# Refining a minibinder against a bacterial monooxygenase

The starting design is a helical, 79-residue minibinder that rests its first and third helices against a bacterial antibiotic biosynthesis monooxygenase, possibly just one domain of that protein. Every structure and binding outcome here is a prediction from a modelled interface, not a measurement.

Target: MGIARQYVLKAAPGRGDELATALRALADRVRAVPGCEGVEILGDLADEHRFVLLERWASMEAHKRSADLLPKDSFAEVMSILGAKPEAANLTPLHSS

Starting design: MMYILMLFAYLHGLYKRVRKAVKNRRIRRLVKRAYRRFRERFRNIVRNSPDPAEAERRVSELLDDFERVMERLTRLAER

Co-folded model of the target and the binder:
């Protein structure tokens, strides 16, 4: 069944706006992958360097295939802007209104 | 897995940032040697792990270790 994939990404000092721009470009590429149902980028109101990227996938299988369908250098720009290791979690939707 | 690809790119990016910041020639050699060892360990984990979730957990922990090593070497270079 459908899943959500969460990433927490923290920009290096002074690079928050740069990360937001790079994440929008990455989100557009991820959104185009078969089985991707949506991508949201959320900024932390208390920390201008902290972002959450939420992906919706039709299945875990579709998400696993995304690694083969995205160019290997797809993440280089985003990762070059980070000041901390990205964090990830697999999530299941429990309620939507 | 997309997260594994992110972590691999992060490993390289962190190495480049530390290498650029550290001017001490001896410590730069240690930074490069650590990077090569961690890169090899990263690849081995991905190759040998039984499933993608386990691989993600193990490489994430490896990257925590790498961050600690890079921070230590950076502090040594500042002395």
């Amino acid at each position: 069944m459908g899943i959500a994939r969460q990433y927490v990404l923290k920009a290096a000092p002074g690079r928050g706006d740069e990360l937001a721009t790079a994440l929008r470009a990455l989100a557009d590429r991820v959104r185009a992958v078969p089985g991707c149902e949506g991508v949201e980028i959320l900024g932390d109101l208390a920390d201008e360097h902290r972002f959450v990227l939420l992906e919706r996938w039709a299945s875990m299988e579709a998400h696993k295939r995304s690694a083969d369908l995205l160019p290997k250098d797809s993440f280089a720009e985003v990762m070059s802007i980070l000041g901390a290791k990205p964090e990830a979690a697999n999530l299941t939707p429990l309620h939507s209104s | 897995m997309m997260y594994i690809l992110m972590l691999f790119a992060y490993l390289h990016g962190l190495y480049k940032r530390v290498r650029k910041a550290v001017k001490n020639r001896r410590i730069r050699r240690l930074v490069k040697r650590a990077y090569r060892r961690f890169r090899e360990r990263f690849r081995n984990i991905v190759r040998n792990s039984p499933d993608p979730a386990e691989a993600e957990r193990r490489v994430s922990e490896l990257l925590d270790d790498f961050e600690r090593v890079m921070e230590r070497l950076t502090r040594l270079a500042e002395r």

Binder helix 1 supplies mostly nonpolar contacts, around target Tyr7, Phe75, Met79 and Pro86. Helix 3 adds polar contacts with target Arg5 and Lys85. Each mutant is built on the baseline, the best design so far, and all swaps are in the binder.

## 1. Y10W/E56Q

Binder Tyr10 nestles among target Met79, Leu82, Ala84, Lys85 and Pro86, hydrogen-bonding to the Lys85 backbone. Binder Glu56 forms a salt bridge with target Arg5.

Were the binder to take on these swaps, predicted binding would weaken. Trp10 reaches target Gly83 but loses Met79 and the hydrogen bond, while neutral Gln56 gives up the bridge. Either loss could be responsible.

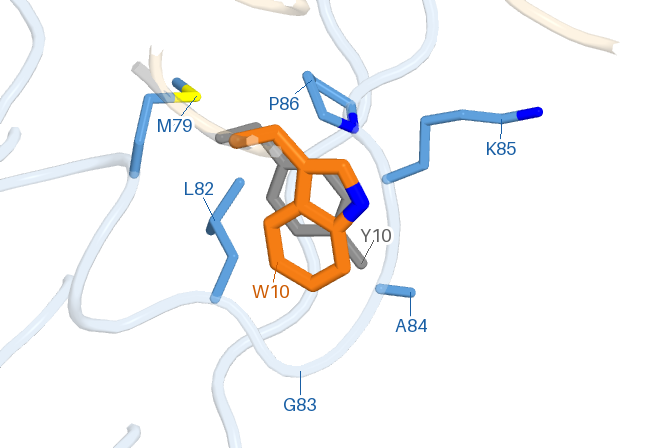
Y10W beside target Met79 and Leu82 through Pro86, with the old side chain gray, the new one orange and target residues blue. Throughout, dashed lines are the polar contacts of just the one model drawn; the text counts only contacts that most of the models share.

## 2. E56D/D64A

Binder Glu56 and Asp64 pair with target Arg5 and Lys85, respectively.

Relative to the baseline, modelled binding deteriorates sharply, and the mutant cannot be placed reliably. Aspartate may be too short for its bridge, and alanine cannot form one.

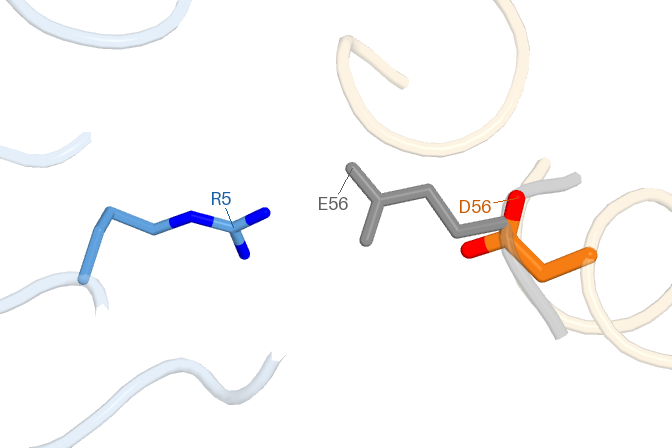
E56D with target Arg5.

## 3. M6Q/A9E

Binder Met6 lies against target Tyr7, Phe75 and Met79, and binder Ala9 touches Met79.

These swaps leave predicted affinity about as it is. Gln6 keeps its neighbours and hydrogen-bonds to target Tyr7, and Glu9 adds target Ala76. Binder Tyr3 loses several contacts, perhaps cancelling the gains. The baseline stands.

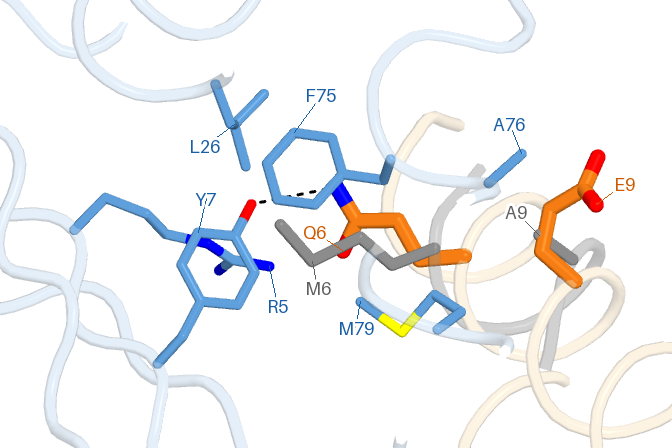
M6Q/A9E near target Tyr7, Phe75, Ala76 and Met79.

## 4. R17Y/E56W

Binder Arg17 hydrogen-bonds to the backbone of target Leu82, while binder Glu56 holds target Arg5.

This pair badly hurts computed binding, leaving no trustworthy arrangement to inspect. Bulky rings probably substitute poorly for flexible, charged side chains at one or both sites.

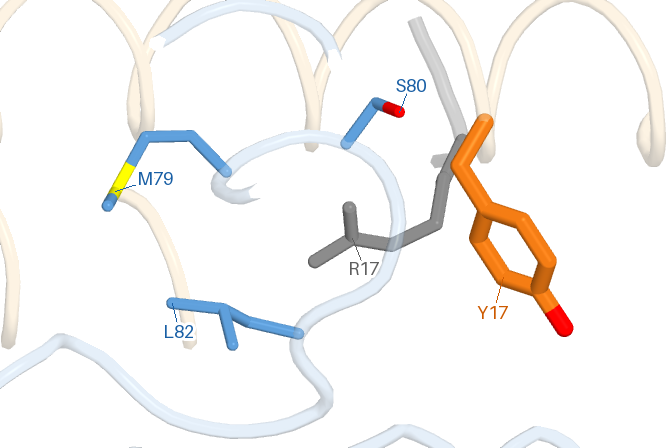
R17Y near target Met79, Ser80 and Leu82.

## 5. R17Q/E67A

Binder Arg17 and Glu67 hydrogen-bond to the target backbone at Leu82 and Lys85, respectively.

With these swaps, the expected result is a loss of binding. Neither new residue keeps a lasting contact, and binder Tyr10 slips off target Leu82. The shorter side chains apparently cannot reach this loop.

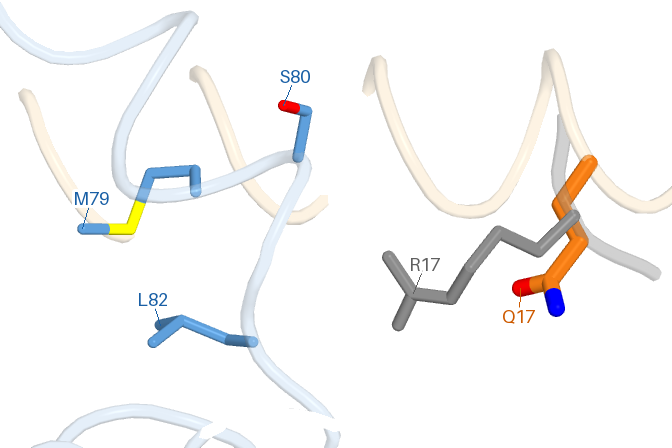
R17Q near target Met79, Ser80 and Leu82.

## 6. L7V/Y10P

Binder Leu7 leans on target Lys85 and Pro86, beside the patch that binder Tyr10 covers.

Predicted binding falls far below the baseline, and the binder's position is uncertain. Proline removes the ring and likely disrupts helix 1, while the shorter valine may add to the damage.

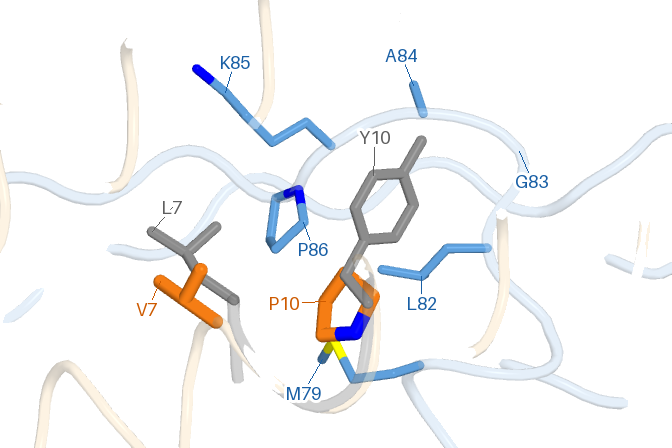
L7V/Y10P laid onto the baseline's pose, near target Met79 and Leu82 through Pro86.

## 7. Y10F/D64A

Binder Tyr10 and Asp64 both engage target Lys85, through its backbone and its charge, respectively.

These swaps weaken predicted affinity and yield no dependable model of the complex. Losing the hydroxyl, the carboxylate or both may loosen the hold on Lys85.

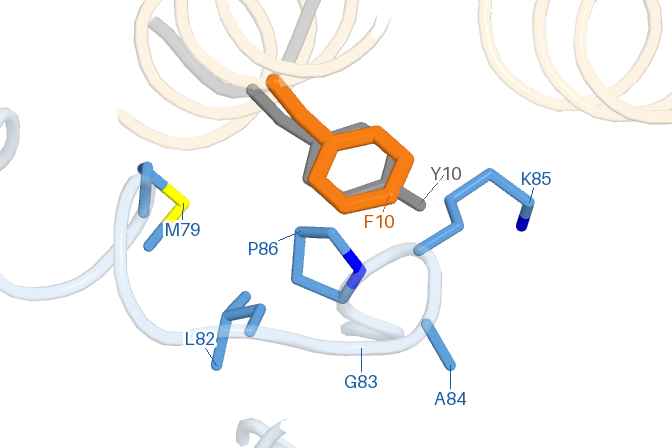
Y10F beside target Met79 and Leu82 through Pro86.

## 8. L5R/L63M

Binder Leu5 touches target Ala67 and Phe75, and binder Leu63 rests against target Lys85.

This pair helps modelled binding and becomes the baseline. Binder Arg5 retains leucine's contacts and hydrogen-bonds to the backbone of target Ala67, Leu70, Pro71 and Lys72. Met63 simply keeps the Lys85 contact. Arginine is the likelier contributor, since its tip suits exposed carbonyls, though neither swap is tested alone.

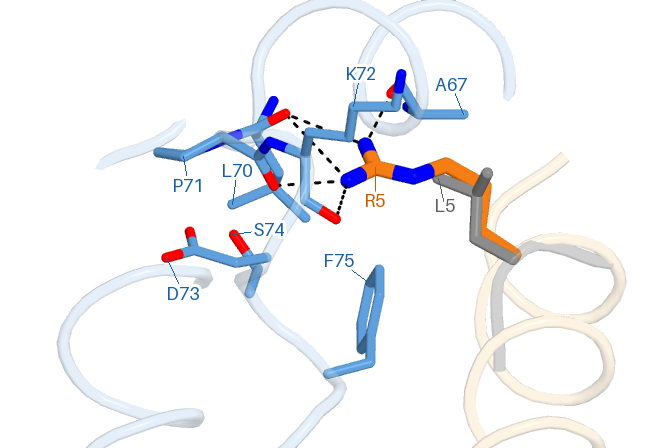
L5R beside target Ala67 and Leu70 through Phe75.

## 9. R5A/R17Q

Binder Arg5 grips the target backbone around Pro71, and binder Arg17 now bonds to the backbone of both Ser80 and Leu82.

Were the binder to adopt these swaps, predicted binding would drop. Ala5 keeps only target Phe75, and Gln17 again makes no stable contact. Backbone bonds at one or both ends of this surface seem to matter.

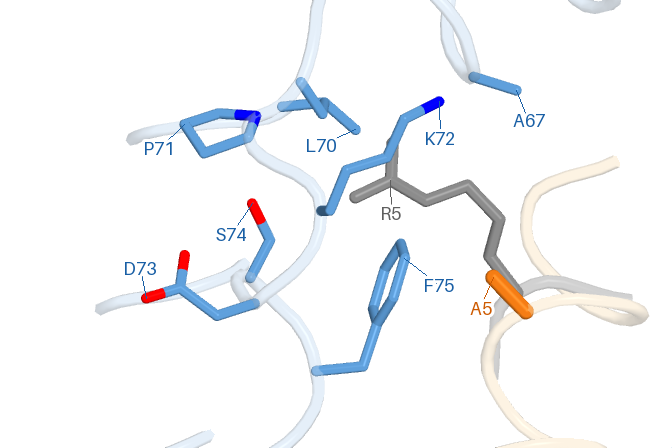
R5A beside target Ala67 and Leu70 through Phe75.

## 10. A9E/E56W

Binder Ala9 now touches target Phe75 and Met79, and binder Glu56 still pairs with target Arg5.

Against the baseline, computed binding deteriorates greatly. Glu9 retains only Met79, and Trp56 merely grazes target Arg5, Ala88 and Asn90. Because A9E was tolerated in mutant 3, the lost salt bridge is the stronger suspect.

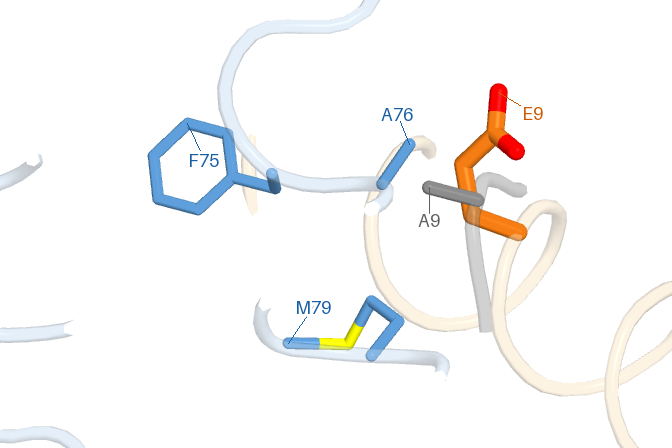
A9E near target Phe75, Ala76 and Met79.

## 11. R17K/A77G

Binder Arg17 bonds to the backbone of target Ser80 and Leu82. Binder Ala77, in helix 3, has no regular partner on the target.

These swaps improve predicted affinity and are carried forward. Lys17 preserves the backbone bonds, despite lying near the like charge of target Arg15, and Gly77 stays clear of the target. The contacts do not explain the gain.

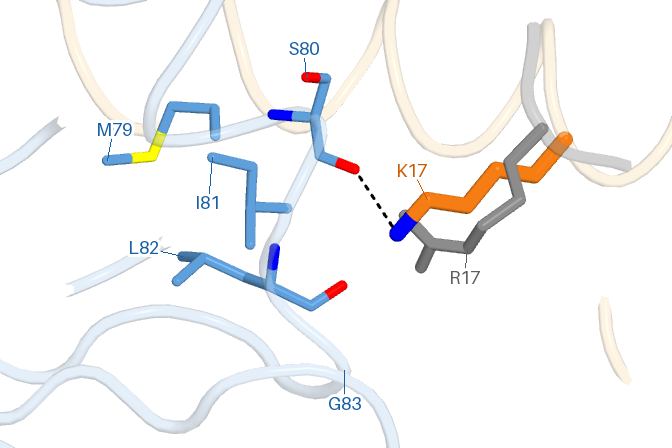
R17K beside target Met79 through Gly83.

## 12. Y10F/K20R

Binder Tyr10 still covers its patch and bonds to the backbone of target Lys85. Binder Lys20 makes no sustained contact.

This pair hardly changes modelled binding, so the baseline stays. Phe10 keeps all the packing without the hydrogen bond, and Arg20 finds no partner. The ring seems to matter more than the hydroxyl, which points to D64A in mutant 7, although the baselines differ.

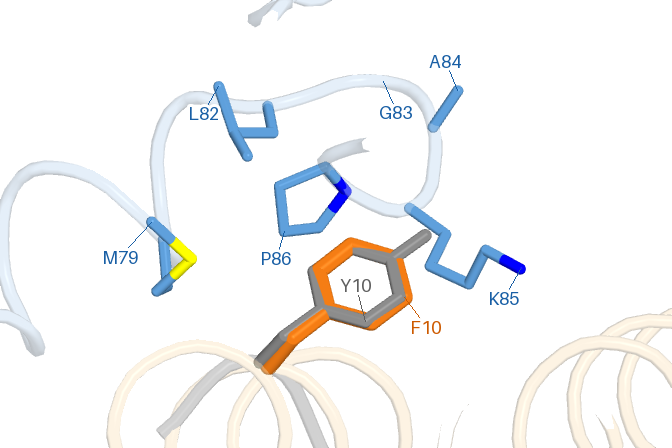
Y10F beside target Met79 and Leu82 through Pro86.

## 13. G13A/T74V

Neither binder Gly13, in helix 1, nor binder Thr74, in helix 3, consistently touches the target.

With these swaps, expected binding improves, giving a new baseline. Ala13 meets target Met79 and Ser80, while Val74 remains out of contact. Alanine's methyl plausibly fills a small gap and steadies the helix, though valine could contribute indirectly.

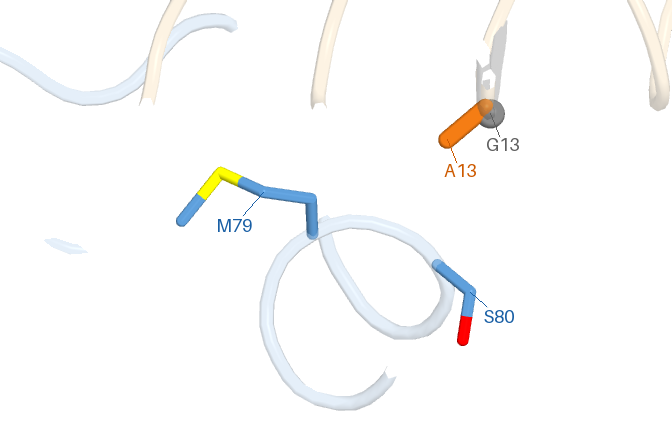
G13A with target Met79 and Ser80.

## 14. Y10I/E67Y

Binder Tyr10 spans the patch from target Met79 to Pro86, and both it and binder Glu67 bond to the Lys85 backbone.

Relative to the baseline, predicted binding falls steeply. Ile10 reaches only Pro86, and Tyr67 rests on Lys85 without a hydrogen bond. Binder Met2 also loses target Tyr7, Val30 and Glu55. A short, branched side chain probably cannot cover what the ring did.

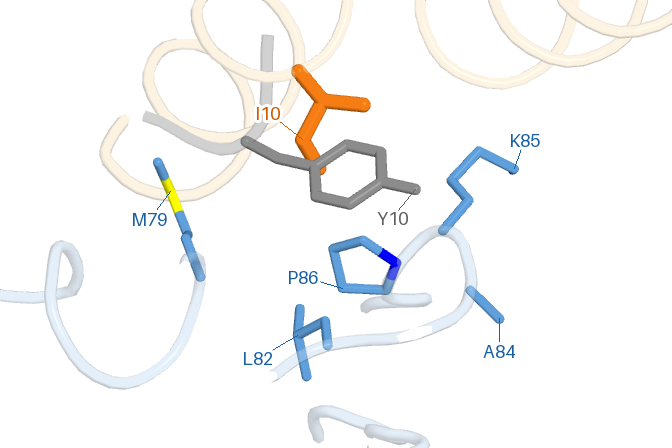
Y10I near target Met79, Leu82, Ala84, Lys85 and Pro86.

## 15. Y3R/K17R

Binder Tyr3 contacts target Tyr7, Pro86, Glu87 and Ala88 and bonds to the Pro86 backbone. Binder Lys17 bonds to the backbone of target Leu82.

These swaps greatly weaken computed affinity. Arg3 gains a salt bridge with Glu87 but abandons Tyr7 and Pro86 and approaches the positive target Lys85. Binder Met2 again loses contacts. Arg17 keeps the Leu82 bond, so Y3R is the likelier cause.

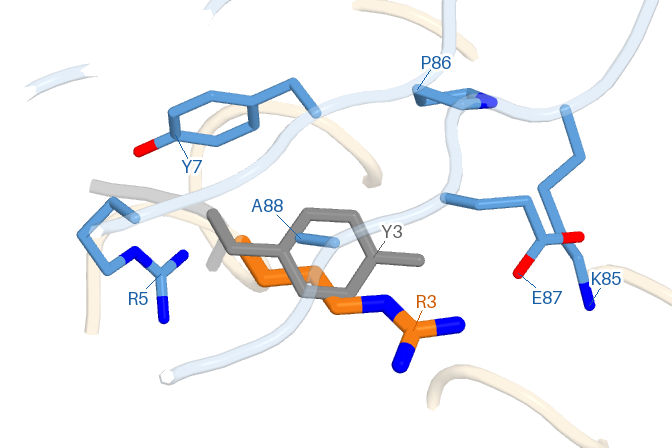
Y3R near target Arg5, Tyr7 and Lys85 through Ala88.

## 16. A9V/A13L

Binder Ala9 and Ala13 flank target Met79, also touching Phe75 and Ser80, respectively.

This pair severely hurts predicted binding. Val9 and Leu13 retain only Met79, and binder Met2 sheds contacts too. The added bulk may push helix 1 out of position.

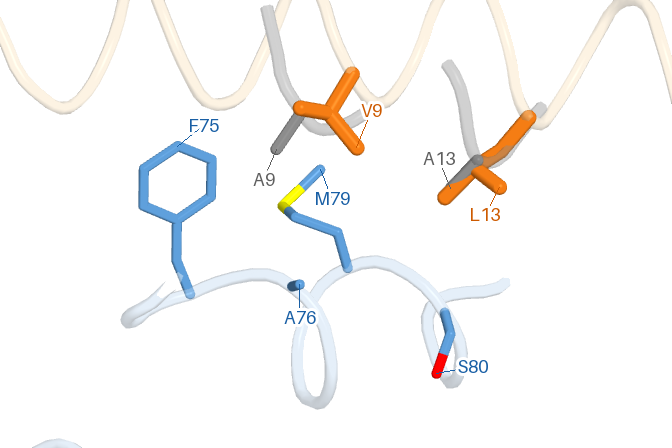
A9V/A13L near target Phe75, Ala76, Met79 and Ser80.

## The final design

Mutant 13 is the best overall, carrying L5R/G13A/R17K/L63M/T74V/A77G. It is predicted to bind far better than the start, with a confidently modelled interface.

Final design: MMYIRMLFAYLHALYKKVRKAVKNRRIRRLVKRAYRRFRERFRNIVRNSPDPAEAERRVSELMDDFERVMERLVRLGER

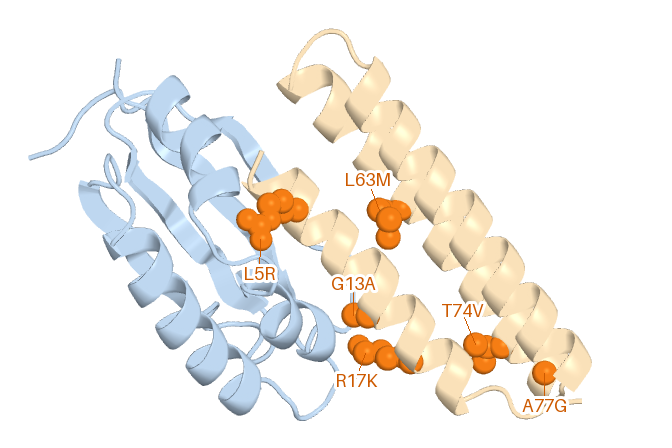
The final complex, with the target pale blue, the binder pale orange and side chains that differ from the start as orange spheres.

## What this target wants

The swaps all came in pairs, so single-position preferences are inferences. In binder helix 1, the predictions favor Tyr3 against target Pro86 and tyrosine or phenylalanine at position 10, between target Met79 and Pro86. Binder Met2, Met6 and Leu7 complete the packing, and alanines at 9 and 13 fit closely around target Met79. Long, positive side chains suit the exposed target backbone: binder Arg5 near Pro71 and binder Lys17 near Leu82.

In helix 3, they favor keeping Glu56 opposite target Arg5, and Ser60, Met63, Asp64 and Glu67 around target Lys85.

They disfavor removing those acids, replacing Tyr3 with arginine, enlarging both alanines together, putting glutamine or tyrosine at 17, and putting tryptophan, isoleucine or proline at 10.